# Changing a minibinder against an Aspergillus cupin

The surface this binder covers is a largely hydrophobic patch of helices and loops on a Cupin 2 conserved barrel domain-containing protein from Aspergillus. The binder is a helical miniprotein of 63 residues. Every structure and binding outcome here is computed, and none is measured.

Target: MPRTETKDTRTFTRPGEVTYILPEPSSSTVTIILPPKSPWTSGSHWHETHTEYLRIIQGAAKVTIQSRTYTYRASDGIIAIPKFVVHEWSRALDDDSDFNDEELVVQEWTDPTDGLKEVFFRNLNSVILEHTGKGWFGSVVFMLQLWTIFHRLDNWPVIVGGPFYVRWMLTHVVVGFGAWVGAFRTGHSSR

Starting binder: DEELEAHERAYRAFERAFRRRMARRAANPGASAGERLDDFIDLLILLAMRQLVQLLRQYGYPR

A model of the two together, with the target as the first chain:
Amino acid sequence: MPRTETKDTRTFTRPGEVTYILPEPSSSTVTIILPPKSPWTSGSHWHETHTEYLRIIQGAAKVTIQSRTYTYRASDGIIAIPKFVVHEWSRALDDDSDFNDEELVVQEWTDPTDGLKEVFFRNLNSVILEHTGKGWFGSVVFMLQLWTIFHRLDNWPVIVGGPFYVRWMLTHVVVGFGAWVGAFRTGHSSR
Amino acid sequence: DEELEAHERAYRAFERAFRRRMARRAANPGASAGERLDDFIDLLILLAMRQLVQLLRQYGYPR
Repeated sequence: MPRTETKDTRTFTRPGEVTYILPEPSSSTVTIILPPKSPWTSGSHWHETHTEYLRIIQGAAKVTIQSRTYTYRASDGIIAIPKFVVHEWSRALDDDSDFNDEELVVQEWTDPTDGLKEVFFRNLNSVILEHTGKGWFGSVVFMLQLWTIFHRLDNWPVIVGGPFYVRWMLTHVVVGFGAWVGAFRTGHSSR
Repeated sequence: DEELEAHERAYRAFERAFRRRMARRAANPGASAGERLDDFIDLLILLAMRQLVQLLRQYGYPR
């Protein structure tokens, strides 16, 4: 079966790394599942127009917020990440053997509840799953495609640390240029 | 994985060369405006190369 048809699919899996379950039309919650030993991470990033919420349903997650890292479990309730706050999360490994054999199950949603997060993960997975890895040039094209998604869908990767304005300017210059270049190539790879 | 390692080696080599140039400029102030622009452009290239490695490590599937 071709792997390029992801338009109507609500579940995306990268074996050994992550499964995303996109929300039903009446919901705004994405479920992210990490199998045992998954190396997956959200990557260090921030949002400018949305507050992000995480809830651990099962297992233990390592969540870094503004350079402070804590392990969170289902008993910890909802984790709120305000706009402009740098964060990253992944499976808690090596520090909690009680959870080594369990899947980590995390629910993620935003305020406002405008569906942007679903669009982000749908486009992200389309690019990742369609990437064929055709050498150096293919890798650069892949990066430009990701930068276009990040620019359009409120997901700003940390490229350089430091004061807010330096971090903001450099990320917008680099990612904004990539999105501009990507726009000349007739948009995203999801066709 | 071979491709990721190649990108990482290229990034590290560029980073080392850039750091050496910045150290020379700190020891010998007086860079021209053209030299300062070149340094800034190379910083942007370095950051893009770092991002490339990070994105391939995070999302480079299947390989």

Each mutant makes one change to the parent, meaning the best binder so far.

## Q51H

Q: Binder Q51, in helix 2, hydrogen-bonds to target W147 and lies against W147, P157 and I159. Is Q51H predicted to be a better, worse or equivalent binder?

A: A far better binder, in the model. Histidine keeps the same partners, while binder L44 gains target V174 and binder A48 gains target W147. The stiffer ring may seat the helix more snugly while preserving the hydrogen bond. Q51H joins the parent.

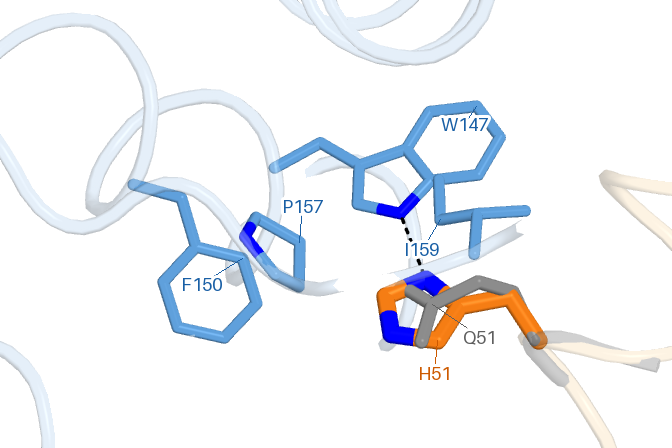
Q51H beside target W147, F150, P157 and I159, with the old side chain gray, the new one orange and target residues blue. Throughout, dashed lines are the polar contacts of just the one model drawn; the text goes by what most predictions agree on, which may be fewer bonds.

## L55K

Q: Binder L55, in helix 2, rests on target M143, L146 and F150. Would L55K be expected to bind better or worse than the parent?

A: Far worse, by prediction. Lysine reaches the same residues, but probably pays heavily for putting a charge among them. Binder L44 also loses target V174. Leucine stays.

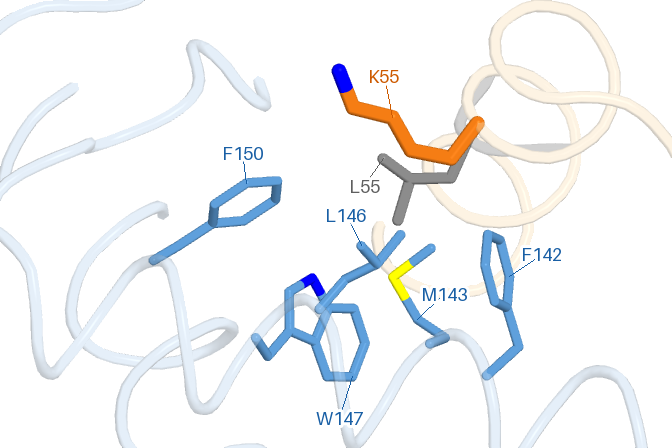
L55K with target F142, M143, L146, W147 and F150.

## L55W

Q: Does L55W, replacing that leucine against target M143, L146 and F150, bind more or less avidly in the model?

A: Much less avidly, as computed. The mutant cannot be placed reliably, so its contacts are unknown. Tryptophan is hydrophobic but may be too bulky here.

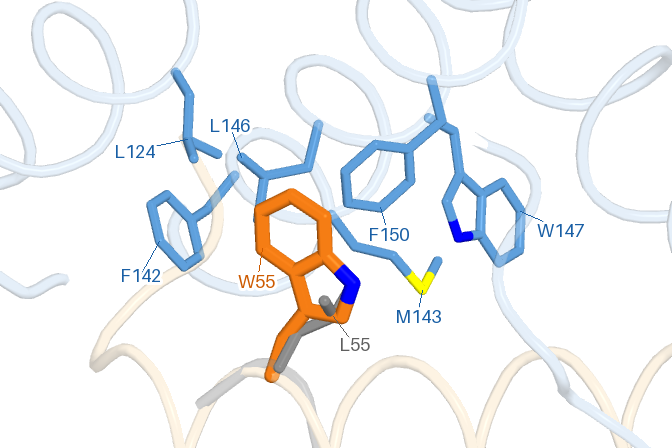
L55W laid onto the parent's pose, with target L124, F142, M143, L146, W147 and F150.

## G60I

Q: Binder G60, at the end of helix 2, only grazes target H131 and F142. Does G60I hold the target more tightly?

A: The prediction says yes. Isoleucine settles against both residues, probably filling space that glycine leaves empty. Binder Y59 also gains target L146, and binder P62 gains target E17. G60I is carried forward.

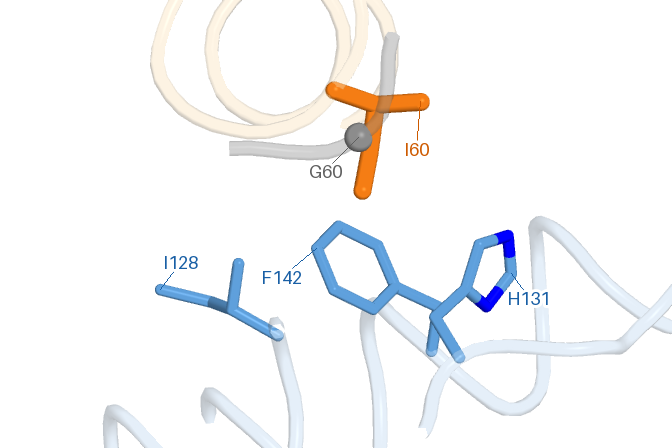
G60I with target I128, H131 and F142.

## A33L

Q: Binder A33, in helix 2, has no lasting contact with the target. Before ordering A33L, should we expect it to hurt binding?

A: No, it is predicted to be essentially neutral. Leucine finds no steady partner either, so its extra surface presumably goes unused. Alanine stays.

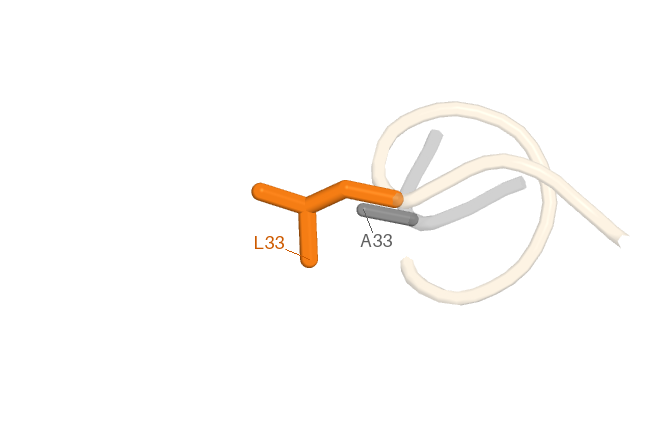
A33L, with no target residue near enough to draw.

## Y59R

Q: Binder Y59, in helix 2, nestles among target L124, I128, F142 and L146. Imagine the parent with Y59R alone: how would its affinity compare?

A: The predicted affinity is far lower, and no dependable binding arrangement emerges. A charged, flexible chain is probably a poor substitute for a broad ring in this hydrophobic hollow.

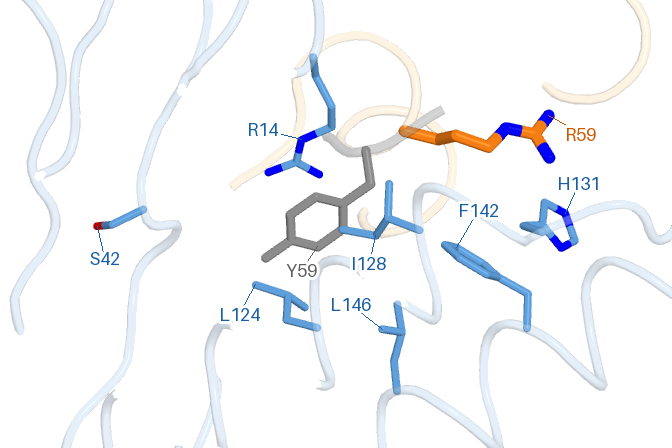
Y59R with target R14, S42, L124, I128, H131, F142 and L146.

## L44N

Q: Binder L44, in helix 2, touches target V173 and V174. Is L44N modelled as better, worse or equivalent?

A: A worse binder, as modelled. Asparagine keeps V174 but loses V173, and its polar amide likely suits the valines poorly.

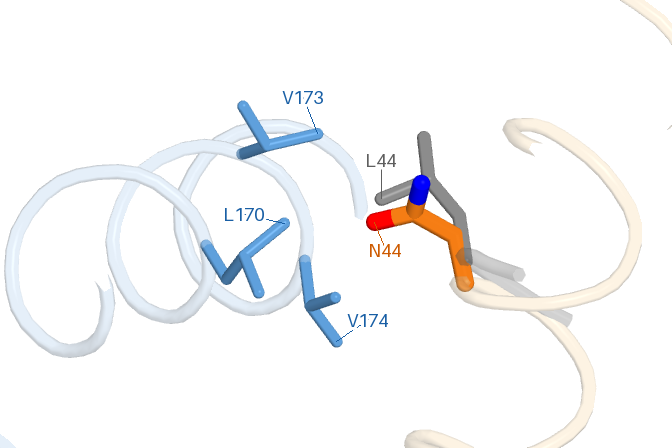
L44N with target L170, V173 and V174.

## E3R

Q: Binder E3, in helix 1, lies against target G135 and hydrogen-bonds to its backbone and to target S139. Would E3R bind better or worse?

A: Neither; the prediction is about the same. Arginine stays against G135 and bonds instead to target H131 and the G133 backbone, apparently an even trade. Glutamate stays.

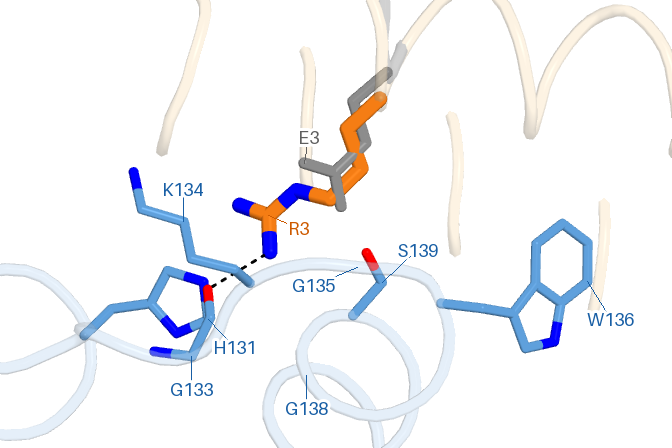
E3R with target H131, G133, K134, G135, W136, G138 and S139.

## E3D

Q: E3D shortens the same glutamate, which bonds to target G135 and S139. Does this mutant bind more or less avidly?

A: About equally avidly, by prediction. Aspartate retains only the bond to the G135 backbone, suggesting that the S139 bond adds little in this parent. The parent is unchanged.

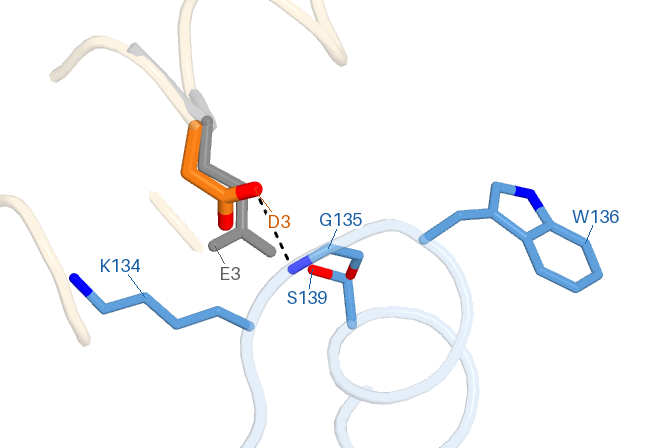
E3D with target K134, G135, W136 and S139.

## R50E

Q: Binder R50, in helix 2, hydrogen-bonds to the backbone of target I159. Does R50E hold on more tightly?

A: Seemingly not; its predicted grip stays similar. Glutamate loses the bond and merely brushes I159. Water may replace that bond at little cost. Arginine stays.

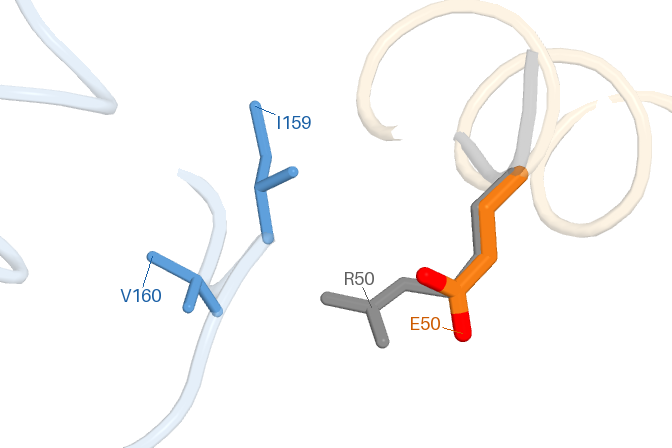
R50E with target I159 and V160.

## L47K

Q: Binder L47, in helix 2, sits against target I159, V160 and L170. Before ordering L47K, should we expect it to hurt binding?

A: Yes, predicted binding suffers. Lysine keeps only V160, and binder L44 loses target V173. The charge probably keeps the side chain from settling into this greasy patch.

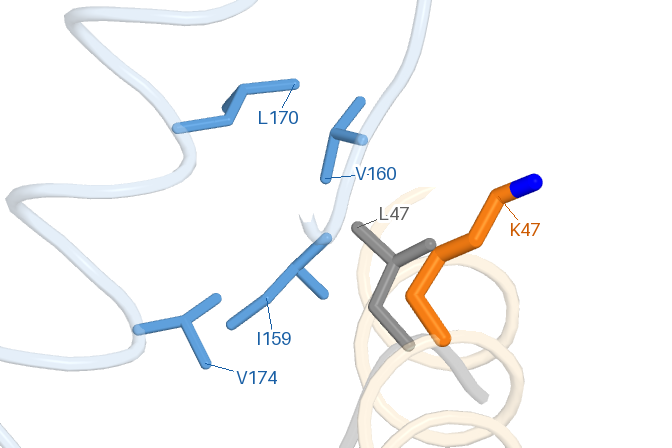
L47K with target I159, V160, L170 and V174.

## H7V

Q: Binder H7, in helix 1, touches target W136 and S139 and hydrogen-bonds to the serine. With H7V as the only difference, how would affinity compare?

A: The predicted affinity is higher. Valine keeps only W136, but binder E3 now bonds to target H131 and binder I60 gains target I128, though some contacts elsewhere lapse. A compact side chain may let the helices settle more favorably. H7V joins the parent.

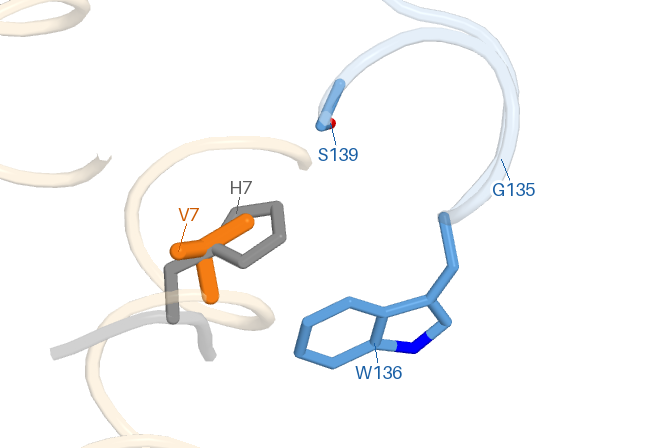
H7V with target G135, W136 and S139.

## I60R

Q: Binder I60 now lies against target I128, H131 and F142. Is I60R predicted to be better, worse or equivalent?

A: A worse binder, in the model. Arginine leaves those residues and only skims target R14 and E17. As with glycine, the site seems to go unfilled.

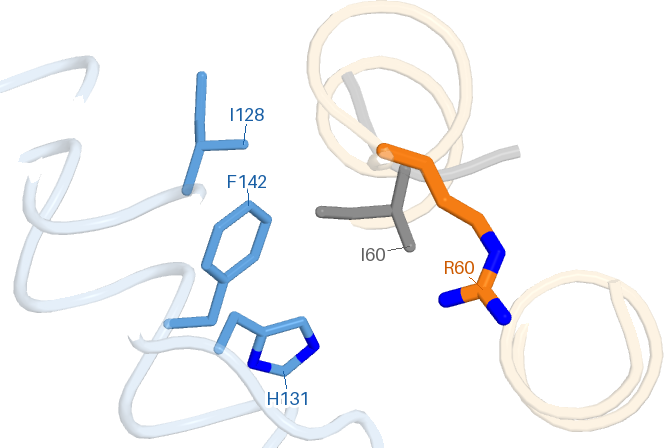
I60R with target I128, H131 and F142.

## E3K

Q: In the present parent, binder E3 hydrogen-bonds to target H131 and S139 and touches H131 and G133. Would E3K bind better or worse?

A: Far worse, by prediction. Lysine loses the bonds and hardly reaches target G133 and K134, while binder I60 loses target I128. Charge alone is a doubtful explanation, since arginine was tolerated earlier. Glutamate's bonds may matter more since H7V.

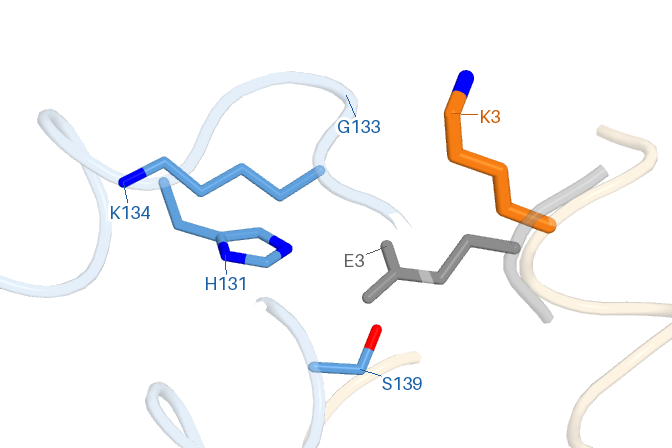
E3K with target H131, G133, K134 and S139.

## L55Q

Q: L55Q replaces the leucine resting on target M143, L146 and F150. Does it bind more or less avidly?

A: Less avidly, as computed. Glutamine keeps only L146. Together with lysine and tryptophan, this suggests the site needs both a nonpolar side chain and a moderate size.

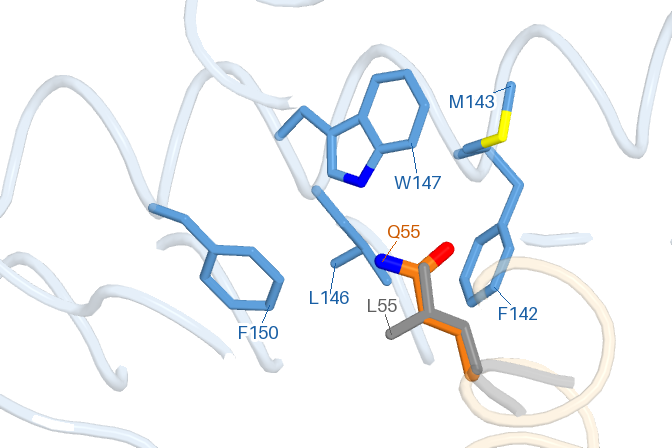
L55Q with target F142, M143, L146, W147 and F150.

## V7L

Q: Binder V7 leans on target W136. Does V7L hold on more tightly?

A: Seemingly not; its predicted grip loosens. Leucine scarcely meets W136, and binder E3 loses target H131 and G133. Like histidine, leucine may be too large for the arrangement valine allows.

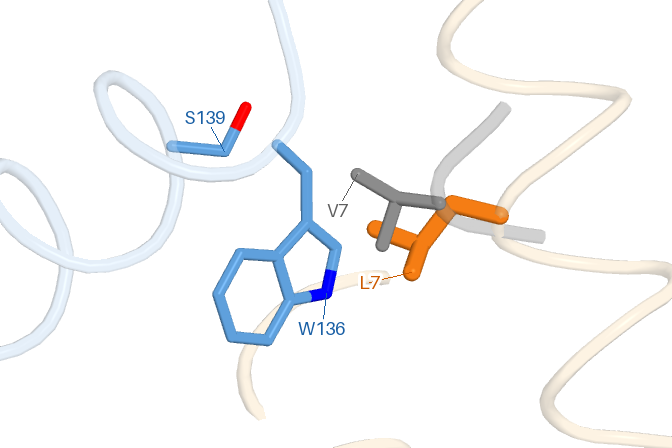
V7L with target W136 and S139.

## Y59H

Q: Binder Y59 now contacts target L124, I128 and L146. Before ordering Y59H, should we expect it to hurt binding?

A: Yes, predicted binding suffers. Histidine keeps I128 and gains a backbone hydrogen bond with target R14, but loses both leucines. Its smaller, more polar ring probably covers too little of the hollow.

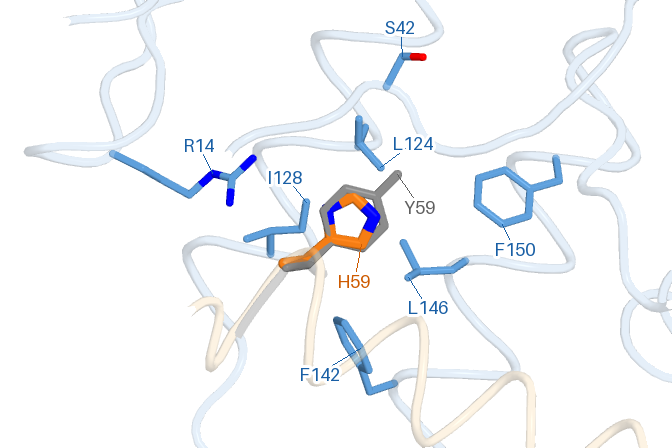
Y59H with target R14, S42, L124, I128, F142, L146 and F150.

## What this target wants

The best design carries Q51H, G60I and H7V, and is predicted to bind far better than the start, with a confidently modelled interface.

Final binder: DEELEAVERAYRAFERAFRRRMARRAANPGASAGERLDDFIDLLILLAMRHLVQLLRQYIYPR

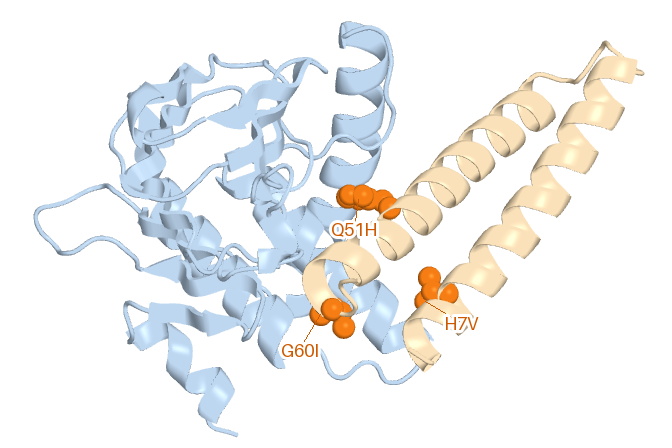
The final complex, with the target pale blue, the binder pale orange and the changed side chains as orange spheres.

The predictions favor a mostly hydrophobic face on binder helix 2. They support leucine at 55 against target M143, L146 and F150, tyrosine at 59 against target L124, I128 and L146, and isoleucine at 60 against target I128, H131 and F142. Leucines at binder 44 and 47 beat the polar replacements tried. At binder 51, histidine bonding to target W147 is strongly favored over glutamine.

On helix 1, the predictions favor compact valine at 7 against target W136, paired with glutamate at 3 bonding to target H131 and S139. Binder positions 33 and 50 tolerate the changes tried.

The changes to avoid, by these predictions, are charged or more polar replacements along the hydrophobic face, tryptophan at 55, larger side chains at 7, and lysine at 3.